The site on LptC, the periplasmic protein of the LPS export ABC transporter from a Gemmatimonadales bacterium, poses a mixed chemical problem. An exposed strand edge needs backbone hydrogen bonds, while the surfaces beside it combine greasy side chains with polar and charged ones. Every structure and binding outcome here comes from prediction, not experiment.

Target sequence: MIRSDWNVRRWVLLATLCALPLAVGCEEEAPLATVPPEYLEFEADGIAFGMVHRFTQDGVIQAKVIADTTIQWNDSTSVALRVLEMDVYNEDGSERAHVVADRGWLDTRTNRMAAYGNVVLTVPGQGRRLESQELHYDPRAEEMWSDSSFVMYQQGEPPFRGAAFTTDLEFRDFRARGTGR

Starting minibinder, 69 residues: QESESEFPLFLFAPIKKGDDYTIIVYVFYKGKLKGILKATAKTIEEVVKKLKKQIEIFRNLFEFEDEEE

A model of the two together, with the target as the first chain:
């Protein structure tokens, strides 16, 4: 064994030790937050993906809502929906109507819903399709409505346009405003 | 316990900002991320209590369809 070799090795070890504290203090040895920063700054309390919300009355399903993304706040009964679908059911459980939209709100206490953006309402049993930028649904009032312009397509008829509408949930009492028909 | 079998949870380490603690939780269903929950309070015990309530709300208000397709 050569003493110069031992001194060089100890010098390398000492230099390495000095460099290690500096590297550790400046580099990734210190733990970063385990939570992505966007979730620390997120204003909501919860997010759900692929949420399904069903409400029933007296054991009978009334409606089903599906959303790609749902945003929830603990101090609110309303949730924000993104890329949503809603099915409305007949009393026998068969599908009456189908709604799609880009965005919306669902009040989970009342089951009221508002839909916005490229709204399409379909009523297959009547051969009816309605397009608007806005749709509201109130199951207790048994109504749907829009305060925005719409186009309705009904099998065997020309397109029907209006500035607003209200309807019952069976689509028997349809009332439109601002029509050119 | 039964909730863990249906909705496995991943809890992140608590984060302290001033006098407040925050815990974020991932909620899984059948191997997929289905929810993100956040609770903030003055103590870890209060944060956990809030999270338990939020998990119950999540289960009772939201469903996720089984993989039938």

The binder's fourth strand pairs with target D45, I47 and F49. Its sheet meets target V35 and Y39, while its helix and tail cover the region around target A48 and M51. Residues belong to the binder unless marked as the target's. Each mutant is made from, and compared with, the best design so far, called the template.

## Mutant 1: L61→K/E63→Y

L61, in the helix, touches target T108 and H53. E63, in the tail, pairs with the backbone of target V52 and forms a salt bridge with target R54. Swapping in these mutations is predicted to weaken binding, so the template stays. No reliable pose emerges, although losing the salt bridge is a plausible cost.

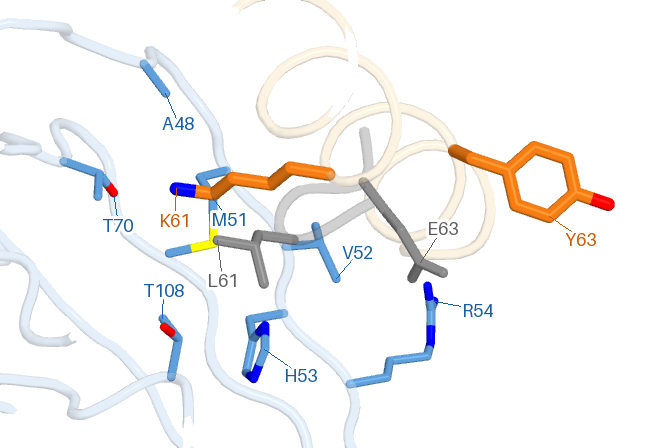
L61→K/E63→Y laid onto the template's pose near target V52, H53, R54 and T108, with old side chains gray, new ones orange and target residues blue. Only one of the repeated predictions is pictured each time, with dashes for its possible hydrogen bonds; only those that persist from model to model count as bonds in the text.

## Mutant 2: L33→N/F64→L

L33, on the fourth strand, rests on target F49, and F64, in the tail, covers target G50 and M51. In simulations, this mutant is predicted to bind less favorably than the template. Both new residues only graze the target, and the binder shifts, suggesting that lost hydrophobic cover matters.

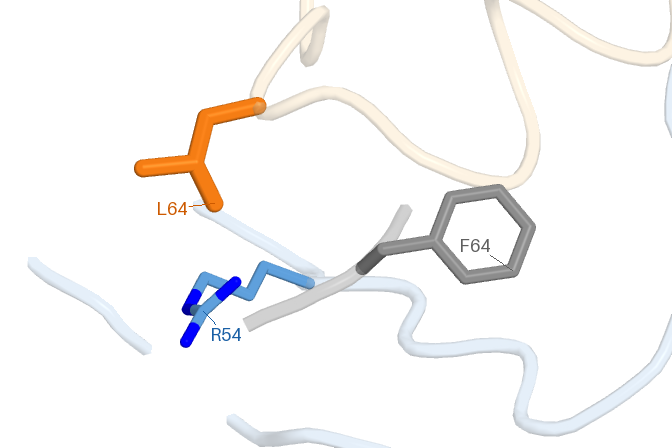
F64→L near target R54, with the template laid onto the new pose.

## Mutant 3: Y26→F/L61→N

Y26, on the third strand, lies against target Y39, while L61 meets target H53 and T108. The prediction is that this mutant binds better, and it becomes the template. F26 keeps the aromatic contact, N61 has no stable partner, and A13 gains a backbone hydrogen bond with target A33. Better seating against that target loop may explain the gain, but neither mutation can be credited alone.

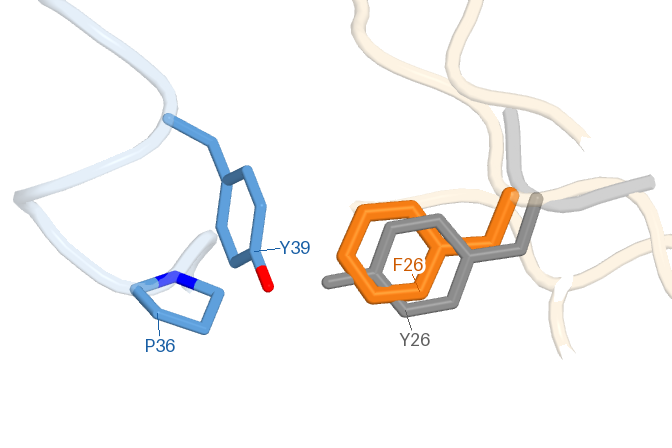
Y26→F beside target P36 and Y39.

## Mutant 4: F12→I/I36→Y

F12, on the first strand, covers target A33 through P36. I36, on the pairing strand, touches target Y39, F42 and F49. Introducing both mutations leaves predicted binding about the same, and neither is kept. I12 loses the loop, while Y36 adds packing against target I47, so gain may offset loss.

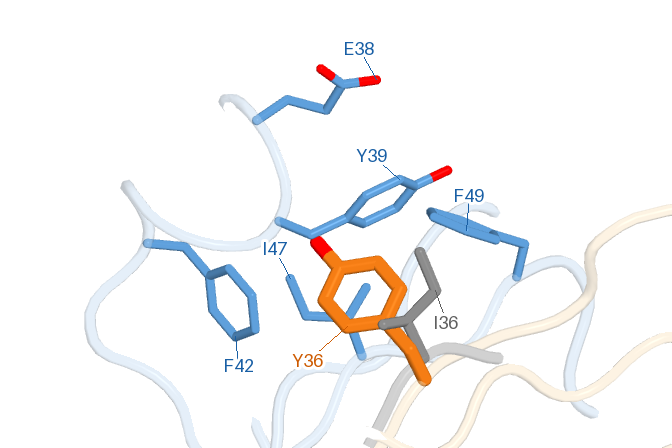
I36→Y among target Y39, F42, I47 and F49, in the new pose.

## Mutant 5: L33→V/F64→H

L33 and F64 both contact target F49, and F64 also reaches target M51. With these mutations, the modelled binder holds the target less firmly. V33 scarcely reaches its partner and H64 finds none, again pointing to lost hydrophobic packing.

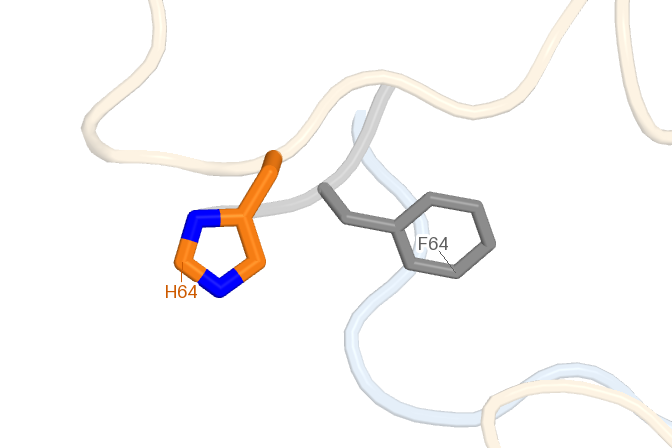
F64→H in the new pose, with no target residue close enough to draw.

## Mutant 6: F12→S/F64→D

F12 lies along the loop around target V35, and F64 against target F49 and M51. Swapping in these small polar residues is expected to leave a far weaker binder. No dependable pose is found, possibly because aromatic contacts go from both ends of the interface.

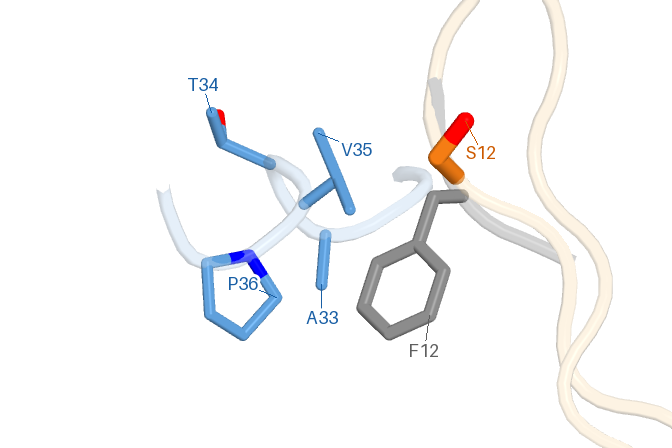
F12→S laid onto the template's pose beside target A33 through P36.

## Mutant 7: A13→L/F62→L

A13, in a loop, touches target L32 and bonds to target A33, while F62, in the tail, sits on target M51. In the modelled complex, this mutant binds far less favorably. Its placement is uncertain, so crowding at 13 and poorer filling at 62 remain guesses.

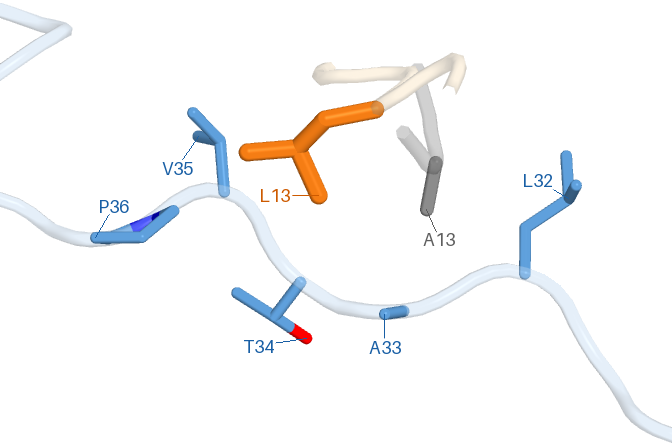
A13→L laid onto the template's pose beside target L32 through P36.

## Mutant 8: L33→F/K38→E

L33 contacts target F49. K38, on the same strand, leans on target F42 and bonds to the backbones of target F42 and D45. Here predicted binding is far worse, with no trustworthy pose. Glutamate may be repelled by target D45, though the bulkier F33 could also contribute.

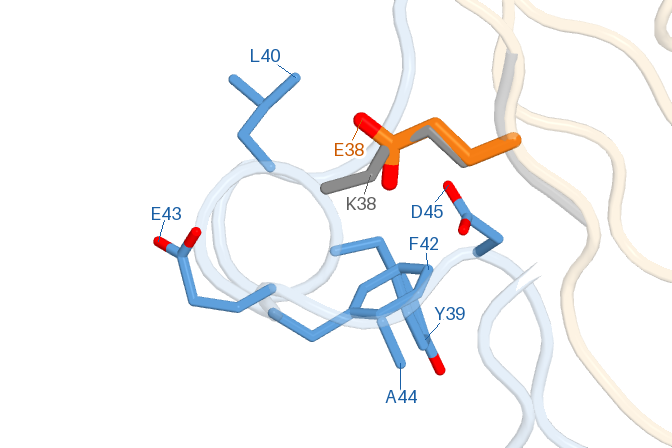
K38→E laid onto the template's pose near target F42, E43 and D45.

## Mutant 9: I36→M/F64→L

I36 sits among target Y39, F42 and F49, and F64 meets target F49 and M51. Introducing this pair sharply lowers computed binding. M36 keeps the strand pairing but trades target F42 for target I47, while L64 leaves both former partners. Losing that ring is a likely cost, as in mutant 2.

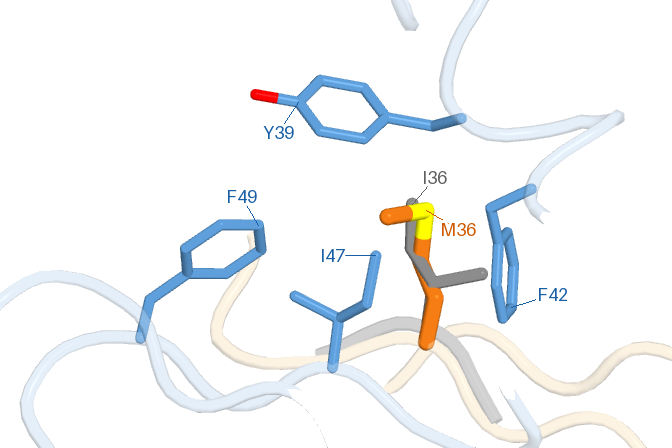
I36→M among target Y39, F42, I47 and F49, in the new pose.

## Mutant 10: F12→L/K38→R

F12 covers target A33 through P36, and K38 engages target F42 and D45. With these mutations, the modelled binder holds on far less firmly. R38 retains lysine's contacts, but L12 and its neighbors release the target loop. Mutant 4 tolerates a similar release, perhaps because Y36 compensates there, so arginine cannot be cleared of blame.

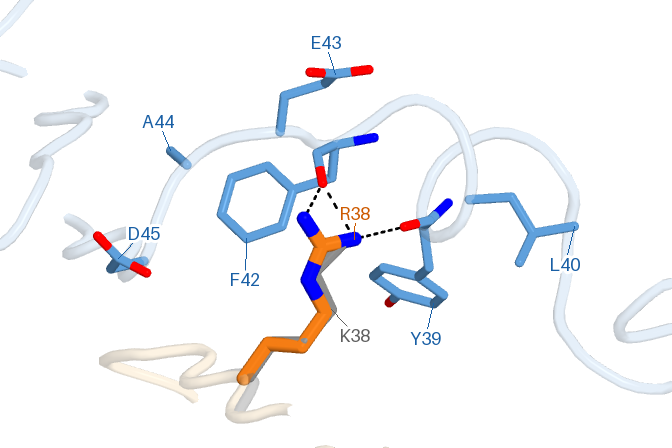
K38→R near target F42 and D45, in the new pose.

## Mutant 11: L37→I/E63→V

L37, on the pairing strand, only brushes target D45 and G46, whereas E63 bonds to target V52 and R54. Swapping in this pair gives a weaker predicted binder. I37 changes little locally. V63 still touches target V52 but loses the backbone bond and salt bridge, the likelier cause.

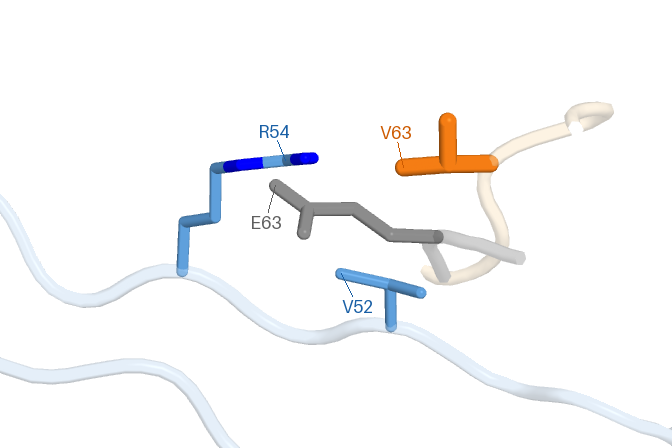
E63→V beside target V52 and R54, in the new pose.

## Mutant 12: V48→E/I57→F

V48 and I57 lie in the helix, and neither has a lasting target contact. In simulations, this mutant is predicted to bind far more favorably, and it becomes the template. F57 reaches target Q72, T77, V79 and T108, and the binder shifts so that Q54 and F58 also meet target Q72. The ring probably fills space that isoleucine leaves open. E48 stays off the interface, though an indirect contribution is possible.

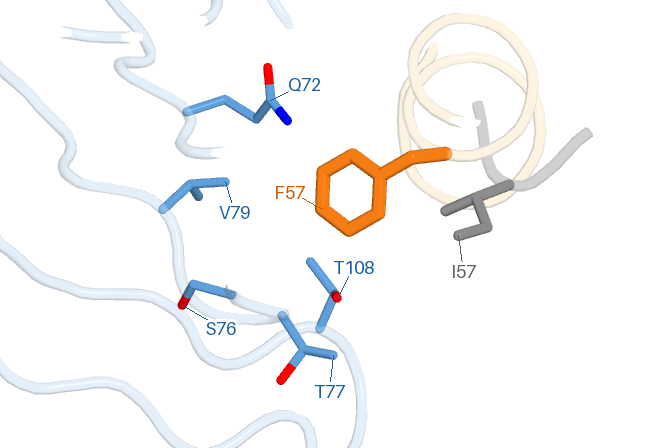
I57→F among target Q72, T77, V79 and T108.

## Mutant 13: I36→T/N61→M

In the new template, I36 touches target Y39 and I47, and N61 meets target H53 and T108. Introducing these mutations greatly lowers predicted binding. M61 keeps the same partners, while T36 keeps its backbone bond but loses packing against target I47. Threonine may be too small and polar for this greasy patch.

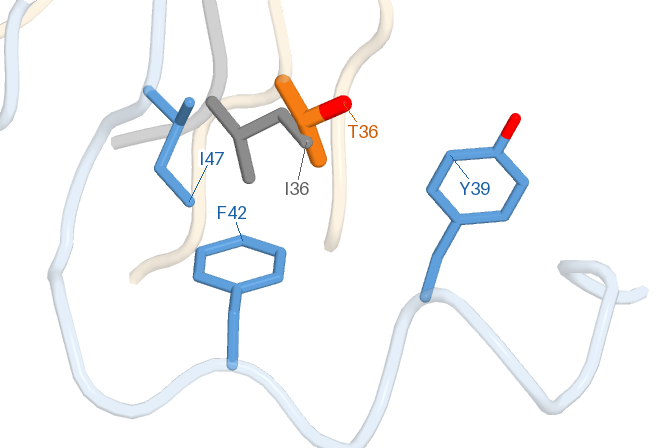
I36→T beside target Y39, F42 and I47.

## Mutant 14: E6→N/I24→L

E6, in the opening loop, has no regular partner, and I24, on the third strand, contacts target V35 and L40. With these mutations, the modelled binder holds about as firmly, and the template stays. L24 merely skims target L40 and F12 loses some packing, so these particular contacts appear dispensable.

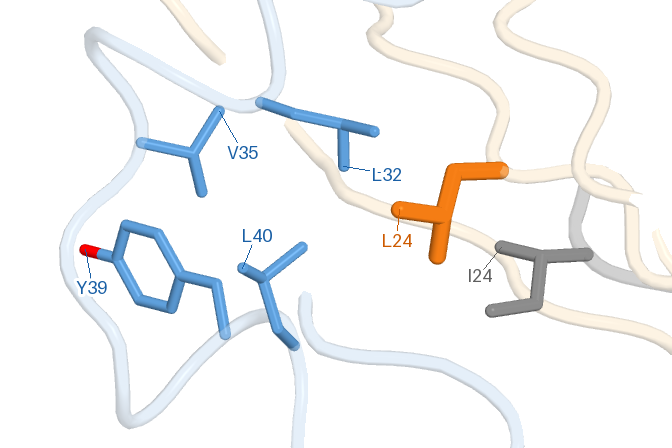
I24→L near target L32, V35, Y39 and L40.

## Mutant 15: P8→L/E56→R

Neither P8, in the opening loop, nor E56, in the helix, consistently touches the target. Swapping in this pair is predicted to leave an equally good binder, and it is not carried forward. The new residues also stay clear, which probably explains the tolerance.

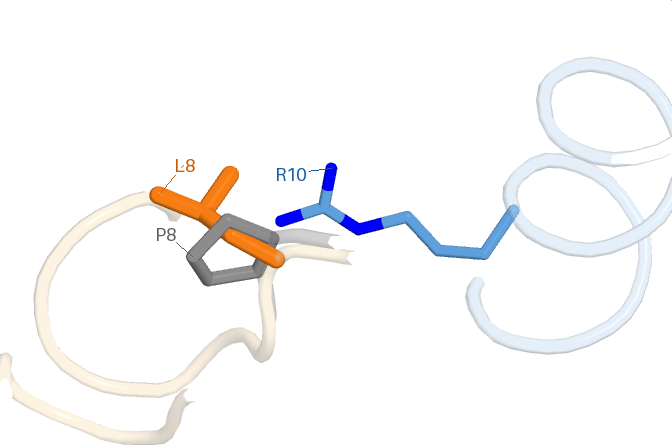
P8→L near target R10, in the new pose.

## Mutant 16: F7→T/E63→D

F7, in the opening loop, has no settled contact, while E63 bonds to target V52 and R54. In the modelled complex, this mutant binds about as favorably as the template, which stays. D63 preserves both the backbone bond and the salt bridge, suggesting that charge matters more than length.

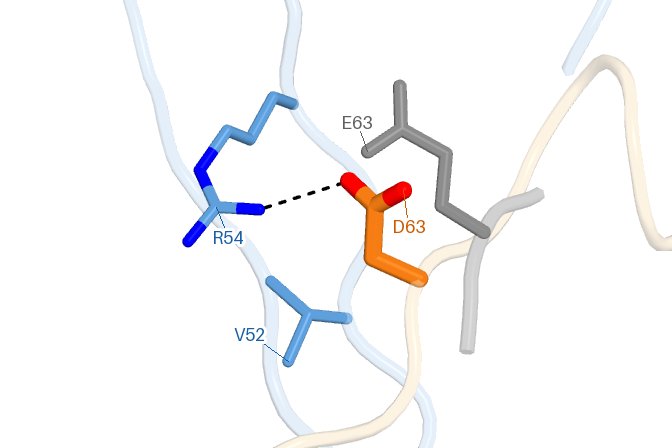
E63→D beside target V52 and R54.

## Mutant 17: F10→L/E65→A

F10, on the first strand, has no persistent contact in this template. E65, in the tail, touches target V52 and pairs with target G50. Predicted binding comes out about the same, and neither mutation is kept. A65 loses the packing but retains the backbone bond, which needs no particular side chain.

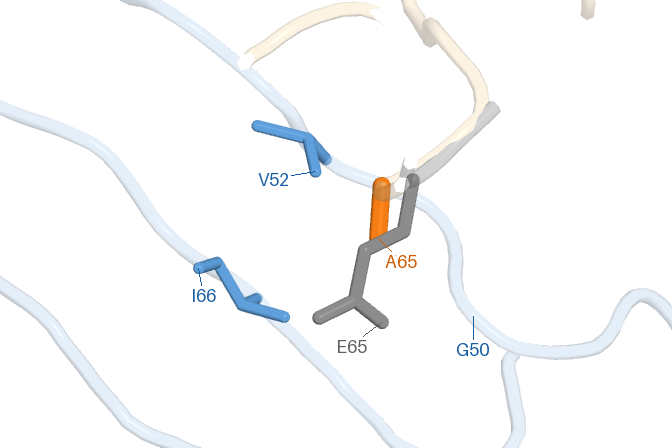
E65→A near target G50, V52 and I66.

## The resulting design

The best design is mutant 12, which carries Y26→F/V48→E/I57→F/L61→N and is predicted to bind far better than the start.

Final sequence: QESESEFPLFLFAPIKKGDDYTIIVFVFYKGKLKGILKATAKTIEEVEKKLKKQIEFFRNNFEFEDEEE

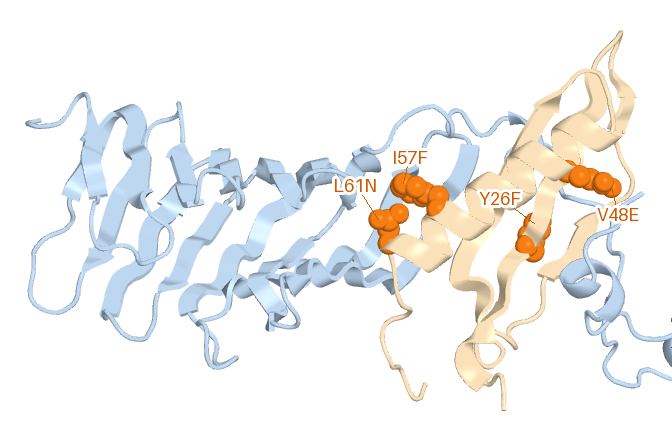
The final complex, with the target pale blue, the binder pale orange and side chains that differ from the start as orange spheres.

The predictions favor a binder that pairs its backbone with the target's strand edge, through K34, I36 and K38 and onward through the tail, and covers the flanking surfaces with large hydrophobic side chains. Because the mutations come in pairs, preferences at single positions are inferences.

On one side, the models favor phenylalanines at 12 and 26 around target V35 and Y39, isoleucine or perhaps tyrosine at 36, and lysine at 38. On the other, they favor an aromatic ring at 57 against target Q72 and V79, phenylalanines at 62 and 64 over target M51, and an acid at 63 facing target R54. Leucine is the safest choice at 33, while the opening loop and the side chain at 65 tolerate change. The things to avoid are removing the tail's phenylalanines, neutralizing 63, reversing the charge at 38, and placing a small polar residue at 36.